The binder covers a largely hydrophobic helix at the N-terminus of its target, a maltose/galactoside acetyltransferase domain-containing protein from Bacteroidales. Leucines and aromatic rings line this surface, with loops lying alongside. All structures here are computed, and each outcome reflects a prediction about the interface rather than a measured affinity.

Target sequence: MRNIYLLLYYGFARYLPSSYAPVVGKPSNAIRIFLVKRIFKSCGKISTIDRLAYFGNGKDLEIGDYSGIGERCVVPKNTIIGKYVMMASDVHIVQNNHNYHDTSVPMCFQGSSSKVPQTIIEDDCWIGTRVIMTPGRHIKKGSIIAAGTVLTKDFEEYSIVGGNPAHLIKKRNKL

Starting 64-residue minibinder: DELEFVVMPTRFIIRRRDDGTYLVTQEPPDGEPVEVDVSEEELEAFLKLLPPAFYEAFVRRLRQ

Here is the predicted structure of the unmutated complex.
């Protein structure tokens, strides 16, 4: 039965209007949420699954209360998303790298790693629009990843991170 | 052998596997294709949500 929900999601529901579109956005969002609750491994009270969001087969994906996946986001099938996560539009989490270490073979013939490293986004994170992440990032509680960041390594909790490659901008004020 | 059709905006390609299951490839107008393995029962249930011509084409091409 999960596979029927995948066909309905990718064939139709992902193309419904944006979750924030006037009049039709709330019904469109509700339809996408209904389907992903029957696809994902674990779901809390999802706020948003926006238009054109991509998550592969989502078999091992978990998403907590009041979290969302933004318009046109690409999220690996095994991503763990905590509670209160704001994921803006066009976030791209790279699933795995293409192999490149054998210089005796053109890279296009080396394939990709078969293993999909797990990305973890802890509670209360804000992921800005057009953030790109390398595989297997662990975004710790309370982090802000500035729009347009290319996130290439992990940072401590409550970090504000930006740039390409990403660097610590500052820590959030705890008091 | 395979069956190919479009239900706007998505192109569907259905191929029968040796074990009696089916591979459904969903090709969007942009972005990566999505492949879903389905049982015959799952595929029939899906096709019956579409106009009858699609189920009839499936029967003719892949269930002979």
């Amino acid at each position: 039965m999960r596979n029927i929900y995948l066909l309905l999601y990718y064939g139709f529901a992902r193309y419904l209007p944006s979750s924030y579109a006037p009049v039709v956005g709330k019904p469109s969002n509700a339809i996408r949420i209904f389907l992903v609750k029957r696809i994902f491994k674990s779901c809390g009270k999802i706020s948003t699954i926006d238009r054109l969001a991509y998550f592969g087969n989502g078999k091992d994906l978990e998403i907590g209360d009041y979290s969302g996946i933004g318009e046109r986001c690409v999220v690996p099938k095994n991503t763990i998303i905590g509670k209160y996560v704001m994921m803006a539009s066009d976030v791209h989490i790279v699933q795995n790298n293409h192999n490149y270490h054998d210089t005796s073979v053109p890279m296009c013939f080396q394939g990709s790693s078969s293993k999909v490293p797990q990305t973890i986004i802890e509670d209360d994170c804000w992921i800005g629009t057009r953030v790109i992440m390398t595989p297997g990032r662990h975004i710790k509680k309370g982090s802000i990843i500035a729009a347009g960041t290319v996130l290439t390594k992990d940072f401590e909790e409550y970090s504000i991170v930006g740039g390409n490659p990403a660097h610590l901008i500052k820590k959030r004020n705890k008091l | 052998d395979e069956l190919e059709f479009v239900v706007m905006p998505t192109r569907f390609i259905i191929r029968r596997r040796d074990d009696g299951t089916y591979l459904v490839t969903q090709e969007p107008p942009d972005g990566e294709p999505v492949e879903v393995d389905v049982s015959e029962e799952e595929l029939e249930a899906f096709l019956k949500l579409l106009p009858p011509a699609f189920y009839e084409a499936f029967v003719r091409r892949l269930r002979q």

The binder lays its strands against the helix, with Val24, Gln26 and Val36 around target Leu7, and Val34 against target Tyr10 and Tyr54. Binder Val7, Phe46 and Leu50 gather around target Phe12. Each variant is made from the running best, and its substitutions carry forward only if predicted binding improves.

## Gly31Arg

Q: Is the Gly31Arg variant predicted to bind the target more tightly than the starting design?

A: Yes, far more tightly, and it becomes the running best. Glycine in this binder loop makes no steady contact, whereas arginine reaches target Tyr54 and Val74. Packing by its long side chain apparently outweighs the cost of bringing a positive charge near target Arg14.

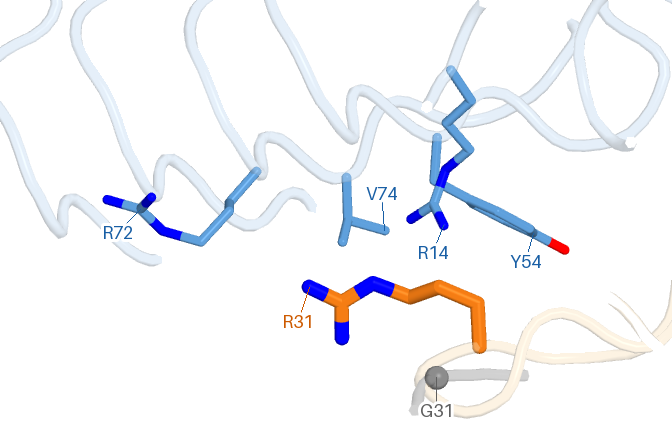
Gly31Arg near target Arg14, Tyr54, Arg72 and Val74, with the old side chain gray, the new one orange and target residues blue. In every panel, a dashed line is a polar contact in that particular model; only those that persist from model to model count as bonds in the text.

## Gln26Ile + Arg31Gly + Glu42Met

Q: How would predicted binding shift with Gln26Ile + Arg31Gly + Glu42Met?

A: It would likely weaken. Ile26 keeps glutamine's strand contacts and adds target Leu6, while Met42, in the binder's helix, only grazes the target. Gly31 gives up arginine's packing against target Tyr54 and Val74, a plausible cause given the previous result.

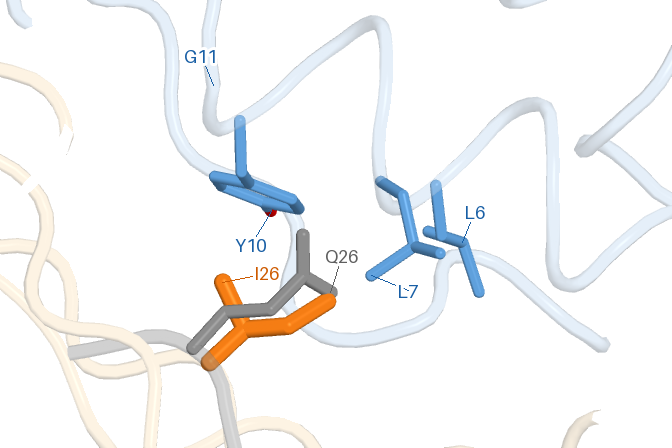
Gln26Ile beside target Leu6, Leu7, Tyr10 and Gly11.

## Val24Leu + Glu32Phe + Glu42Ser

Q: Does Val24Leu + Glu32Phe + Glu42Ser make the modelled binder stick better?

A: No, predicted binding is far worse, and no reliable bound arrangement emerges. Beforehand, Val24 rests on target Leu7, the backbone of Glu32 hydrogen-bonds to target Tyr54, and Glu42 makes only glancing contact. A larger residue at strand position 24 might crowd the helix, but the three effects cannot be separated.

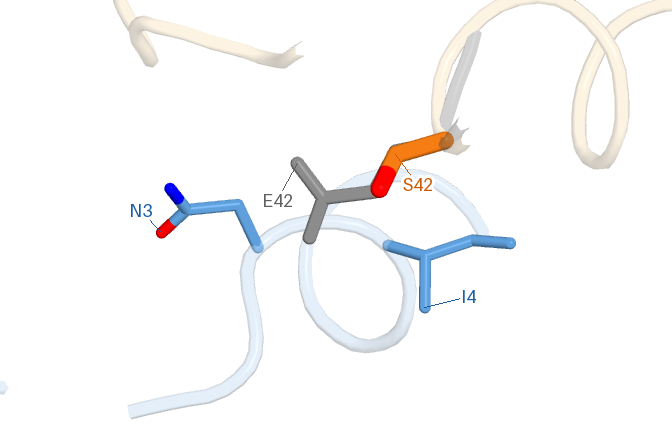
Glu42Ser near target Asn3 and Ile4, laid onto the earlier design's pose.

## Pro28Phe + Arg31Met + Phe46Met

Q: Does Pro28Phe + Arg31Met + Phe46Met push predicted affinity up or down?

A: Far down, leaving the binder's placement uncertain. Three packing residues change together: Pro28 on target Tyr10, Arg31 on target Tyr54 and Val74, and helical Phe46 on target Ile4, Leu7 and Leu8. An altered loop or the loss of the helix's aromatic ring could be responsible.

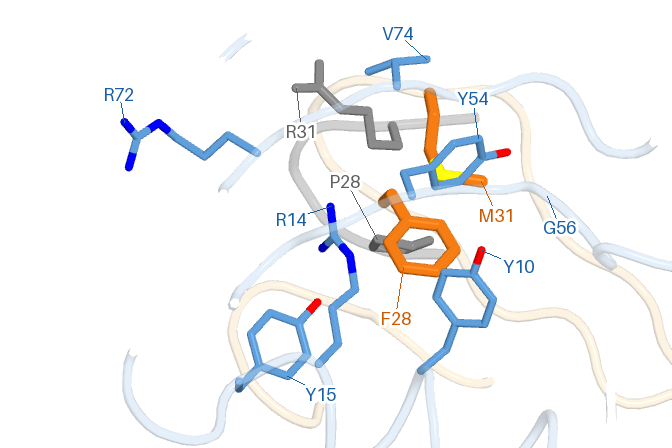
Arg31Met and Pro28Phe near target Tyr10, Arg14, Tyr54 and Val74, laid onto the earlier design's pose.

## Arg31Val + Glu32Met + Val36Leu

Q: Is Arg31Val + Glu32Met + Val36Leu expected to bind more tightly than the running best?

A: No, predicted binding is essentially unchanged. Val31 lies against target Arg14 and Tyr54, Met32 keeps the backbone hydrogen bond to that tyrosine, and Leu36 trades target Asn3 for Leu7. Position 31 seems able to work without a charge, at least in this combination.

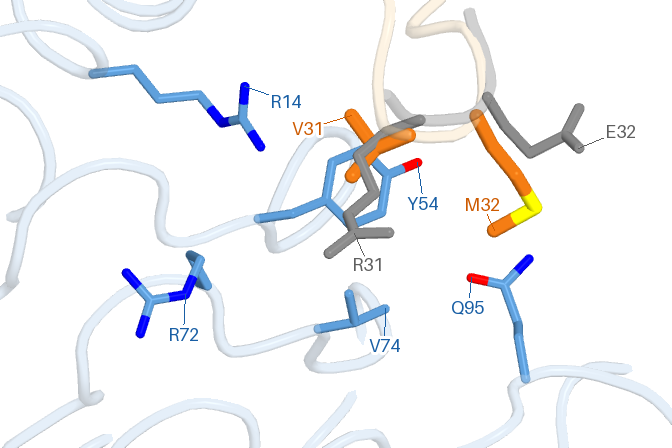
Arg31Val and Glu32Met with target Arg14, Tyr54, Arg72 and Val74.

## Val34Ser

Q: How would computed binding change if the binder took on Val34Ser?

A: It would likely weaken sharply, with no dependable pose. From its strand, Val34 nestles against target Tyr10, Tyr54, Gly56 and Asn57, bridging helix and loop. Small, polar serine probably cannot replace that hydrophobic packing.

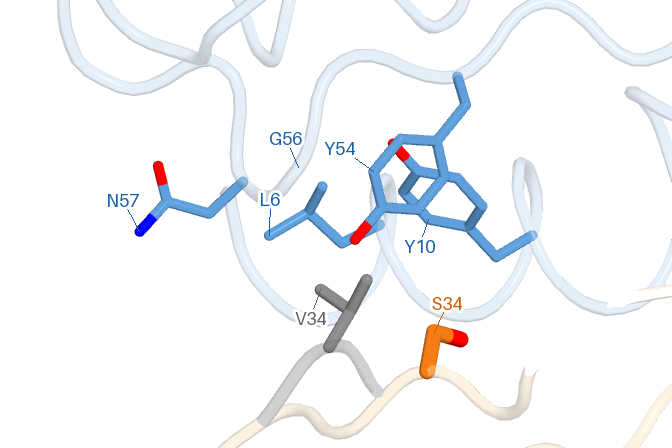
Val34Ser among target Leu6, Tyr10, Tyr54, Gly56 and Asn57.

## Gln26Tyr + Val34Phe + Glu42Tyr

Q: Does Gln26Tyr + Val34Phe + Glu42Tyr improve the predicted grip?

A: No, it makes it much worse, and the complex cannot be modelled with confidence. Binder Gln26 and Val34 already touch target Tyr10, so aromatic rings may overfill that space, while position 42 is more peripheral. No single substitution can be blamed.

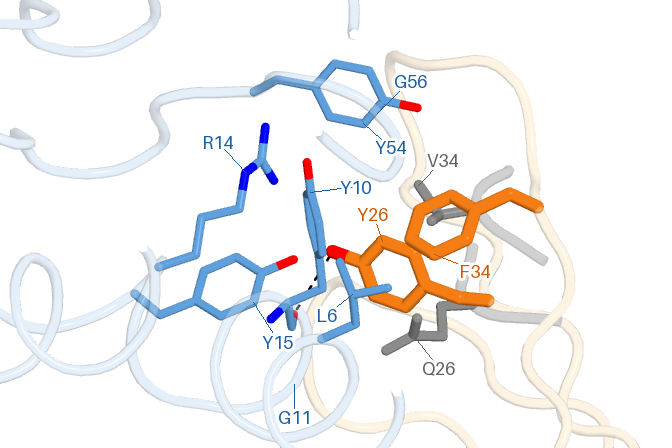
Val34Phe and Gln26Tyr near target Leu6, Tyr10, Tyr15 and Tyr54.

## Asp1Gly + Ser39Thr + Glu42Asp

Q: Which way does Asp1Gly + Ser39Thr + Glu42Asp move predicted affinity?

A: Up, making this the running best. Where Glu42 only brushes the target, the shorter Asp42 forms a salt bridge with target Arg2 and sits against Ile4. Binder Pro28 also gains target Tyr54, and binder Val38 gains target Leu7. Loop positions 1 and 39 make no steady contact before or after, so Asp42 is the likeliest contributor, though it is not tested alone.

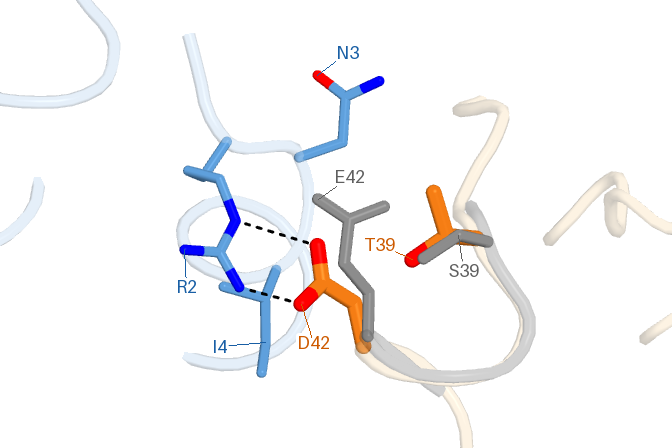
Glu42Asp and Ser39Thr beside target Arg2, Asn3 and Ile4.

## Pro33Thr + Leu49Phe

Q: Is Pro33Thr + Leu49Phe predicted to bind more tightly than the running best?

A: No, far more weakly, with no convincing placement. Beforehand, Pro33 just skims target Tyr54, and helical Leu49 leans on target Phe12. Losing proline could loosen the binder's loop, or the new ring could fit poorly.

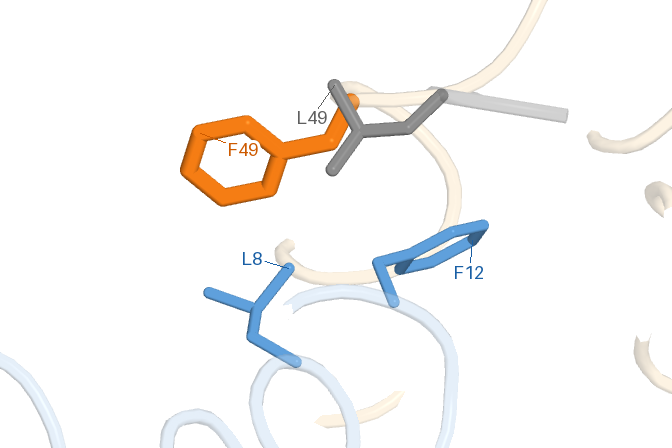
Leu49Phe beside target Leu8 and Phe12.

## Glu32Trp

Q: How would modelled binding respond to Glu32Trp?

A: It would probably not shift. Both residues hydrogen-bond to target Tyr54 through the loop's backbone, which may explain the tolerance. The large ring adds no packing, and binder Pro28 loses its contact with that tyrosine.

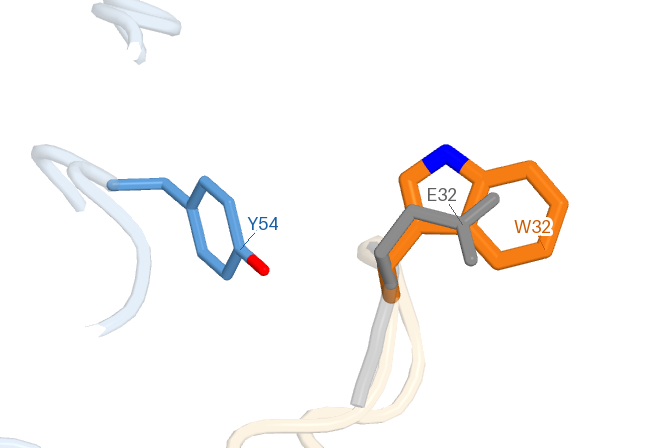
Glu32Trp next to target Tyr54.

## Thr10Val + Gln26Met + Glu32Ile

Q: Should we expect Thr10Val + Gln26Met + Glu32Ile to make the binder stick better?

A: No, predicted binding is far worse. On its strand, binder Thr10 hydrogen-bonds to target Tyr15 and the backbone of target Tyr10; valine, lacking the hydroxyl, merely packs against target Gly11 and Tyr15. Ile32 loses the backbone bond to target Tyr54, while Met26 keeps glutamine's partners. The missing hydrogen bonds are plausible causes, as is binder Pro28 losing both target Tyr10 and Tyr54.

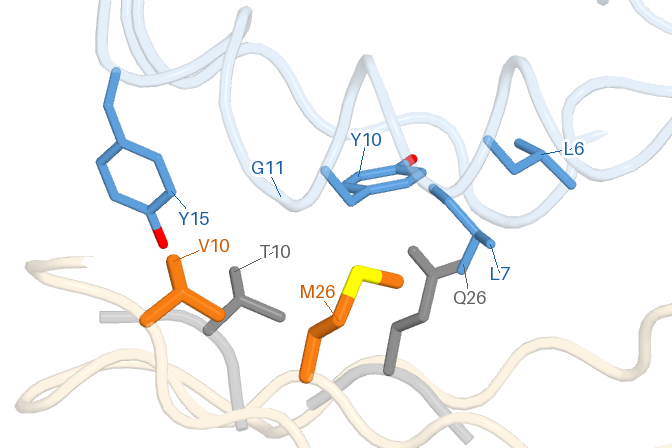
Gln26Met and Thr10Val with target Leu7, Tyr10, Gly11 and Tyr15.

## Pro28Lys

Q: Does Pro28Lys raise or lower predicted affinity?

A: It lowers it greatly, and no trustworthy pose remains. Pro28 rests against target Tyr10 and Tyr54. Its compact ring probably both suits those aromatics and shapes the binder's loop, roles that flexible, charged lysine would fill poorly.

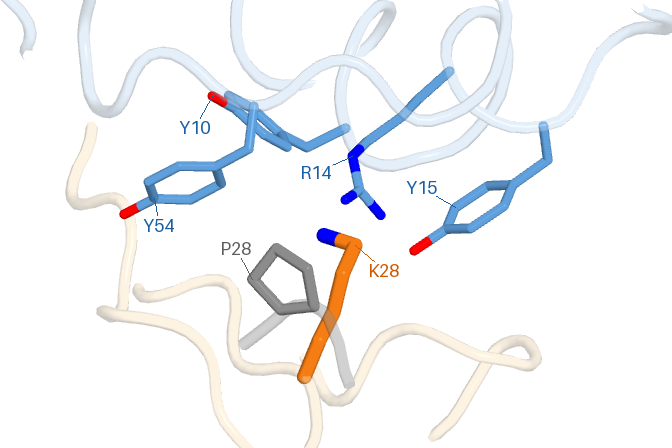
Pro28Lys near target Tyr10, Arg14, Tyr15 and Tyr54, laid onto the earlier design's pose.

## Val36Leu

Q: Is the Val36Leu variant computed to bind more tightly than the running best?

A: No, predicted binding is weaker. Leucine keeps this strand's contacts with target Asn3 and Leu6 and adds Leu7, so the contacts do not explain the decline. Its earlier appearance in a neutral combination may have hidden a cost.

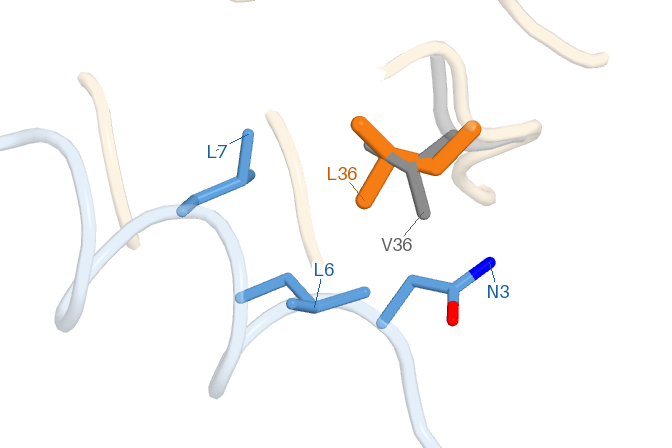
Val36Leu against target Asn3, Leu6 and Leu7.

## Pro9Ala + Ala45Leu

Q: How would predicted binding shift if the binder took on Pro9Ala + Ala45Leu?

A: It would probably strengthen, and this becomes the running best. Ala9 keeps proline's contact with target Tyr15, and neighbouring binder Met8 now joins it, perhaps because the loop is less constrained. In the binder's helix, Leu45 packs against target Ile4, which alanine scarcely reaches. Either substitution could supply the gain.

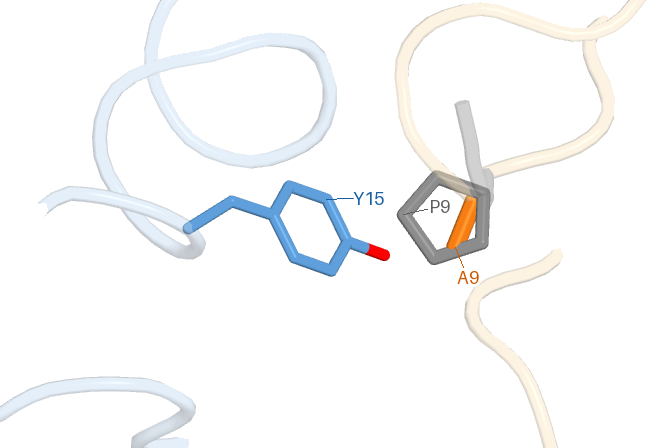
Pro9Ala beside target Tyr15.

## Asp42Pro

Q: Does Asp42Pro give the binder a better predicted hold?

A: No, a worse one. Both residues touch target Ile4, but binder Val38 loses target Leu7. Proline may disturb the local geometry of the binder's helix. The salt bridge to target Arg2 is already absent from the running best's model, so its loss is no clear explanation.

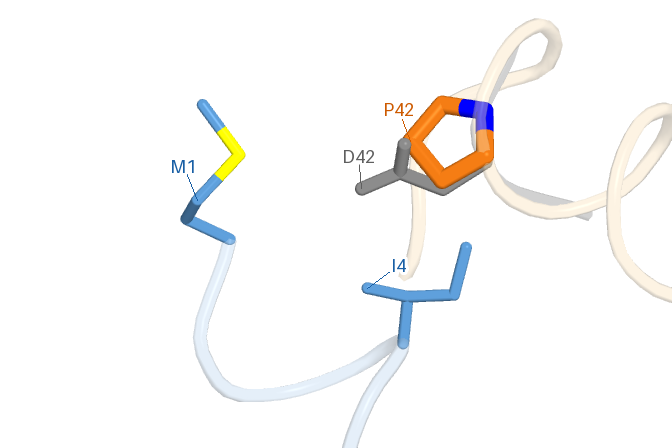
Asp42Pro near target Met1 and Ile4.

## Leu45Asp

Q: Does Leu45Asp push computed affinity up or down?

A: Neither direction, it seems, so Leu45 stays. Aspartate gives up the packing against target Ile4 and only grazes it and Arg2. That contact looks dispensable, which points indirectly to Pro9Ala as the source of the earlier gain.

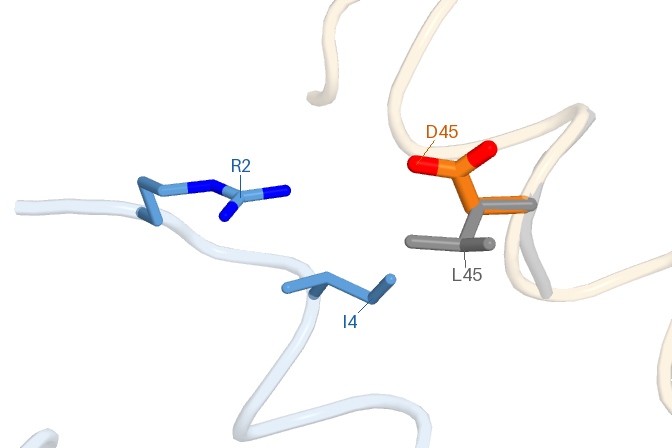
Leu45Asp near target Arg2 and Ile4.

## Leu49Phe

Q: Is Leu49Phe alone predicted to tighten binding?

A: No, it is essentially unchanged. Leu49 now only brushes target Leu8, whereas phenylalanine packs against target Leu8 and Phe12 without evident benefit. This casts suspicion on Pro33Thr in the earlier pair, although the surrounding design has since changed.

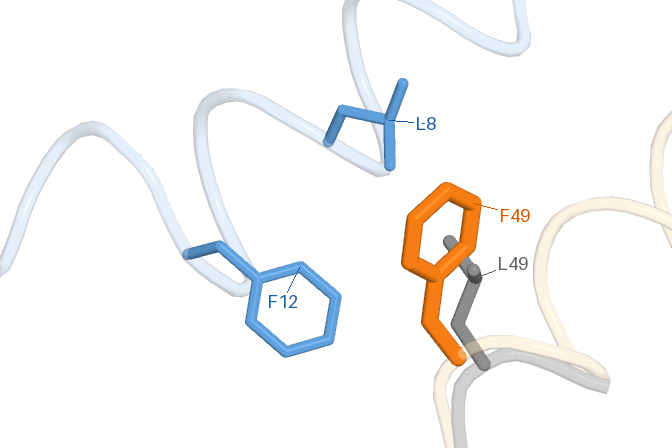
Leu49Phe with target Leu8 and Phe12.

## Asp42Met + Leu50Phe

Q: What would Asp42Met + Leu50Phe do to predicted binding?

A: It would likely weaken it greatly. Met42 retains little of aspartate's contact with target Ile4, while loop residue Phe50, like leucine, meets target Phe12. Binder Gln26 loses target Tyr10, and binder Val38 loses target Asn3 and Leu7, suggesting a wider shift that either substitution could cause.

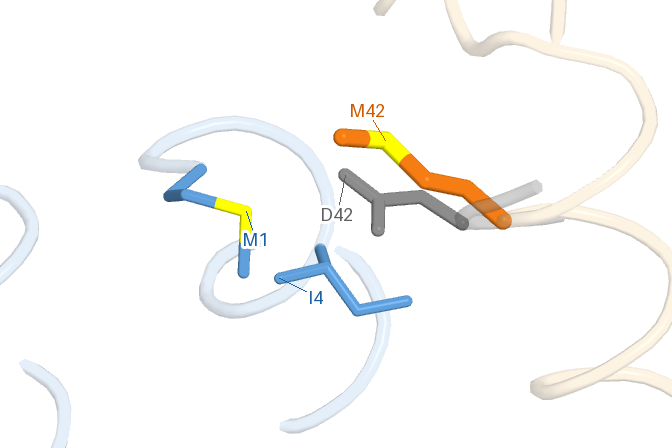
Asp42Met near target Met1 and Ile4.

## What this target wants

The overall best design carries Asp1Gly + Pro9Ala + Gly31Arg + Ser39Thr + Glu42Asp + Ala45Leu. Its interface is confidently modelled, and its predicted binding is far better than at the start.

Final sequence: GELEFVVMATRFIIRRRDDGTYLVTQEPPDREPVEVDVTEEDLELFLKLLPPAFYEAFVRRLRQ

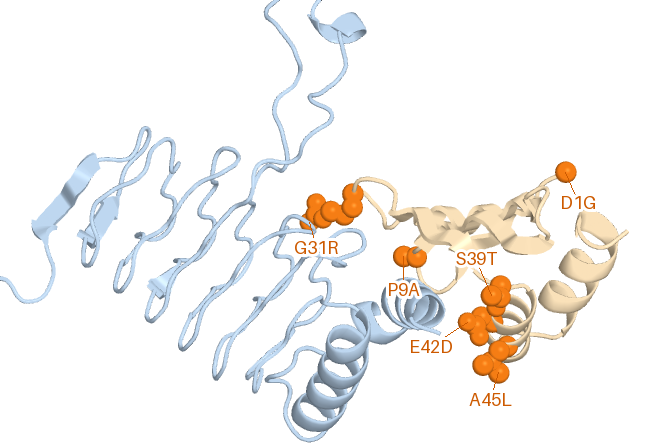
The final complex, with the target pale blue, the binder pale orange and side chains that differ from the start as orange spheres.

The predictions favor compact, nonpolar side chains against target Tyr10 and Tyr54. Binder Pro28 and Val34 have the clearest support, since a single polar or charged replacement at either is very costly. Nearby, position 31 benefits from a side chain that reaches target Tyr54, while position 32 can vary provided its backbone hydrogen bond survives. Pro33 is probably worth keeping.

Along the target helix, the favored design covers Leu7 with binder Phe12, Val24, Gln26, Val38 and Phe46, and target Phe12 with binder Val7, Phe46 and Leu50. It also has alanine at position 9, a hydrogen-bonding threonine at 10 and aspartate at 42, though much of that evidence comes from combined substitutions.

The predictions argue against glycine at binder position 31, lysine at 28, serine at 34, leucine at 36 and proline at 42. They also give little reason to add hydrophobic bulk for its own sake: extra packing at positions 45 and 49 makes no clear difference to predicted binding.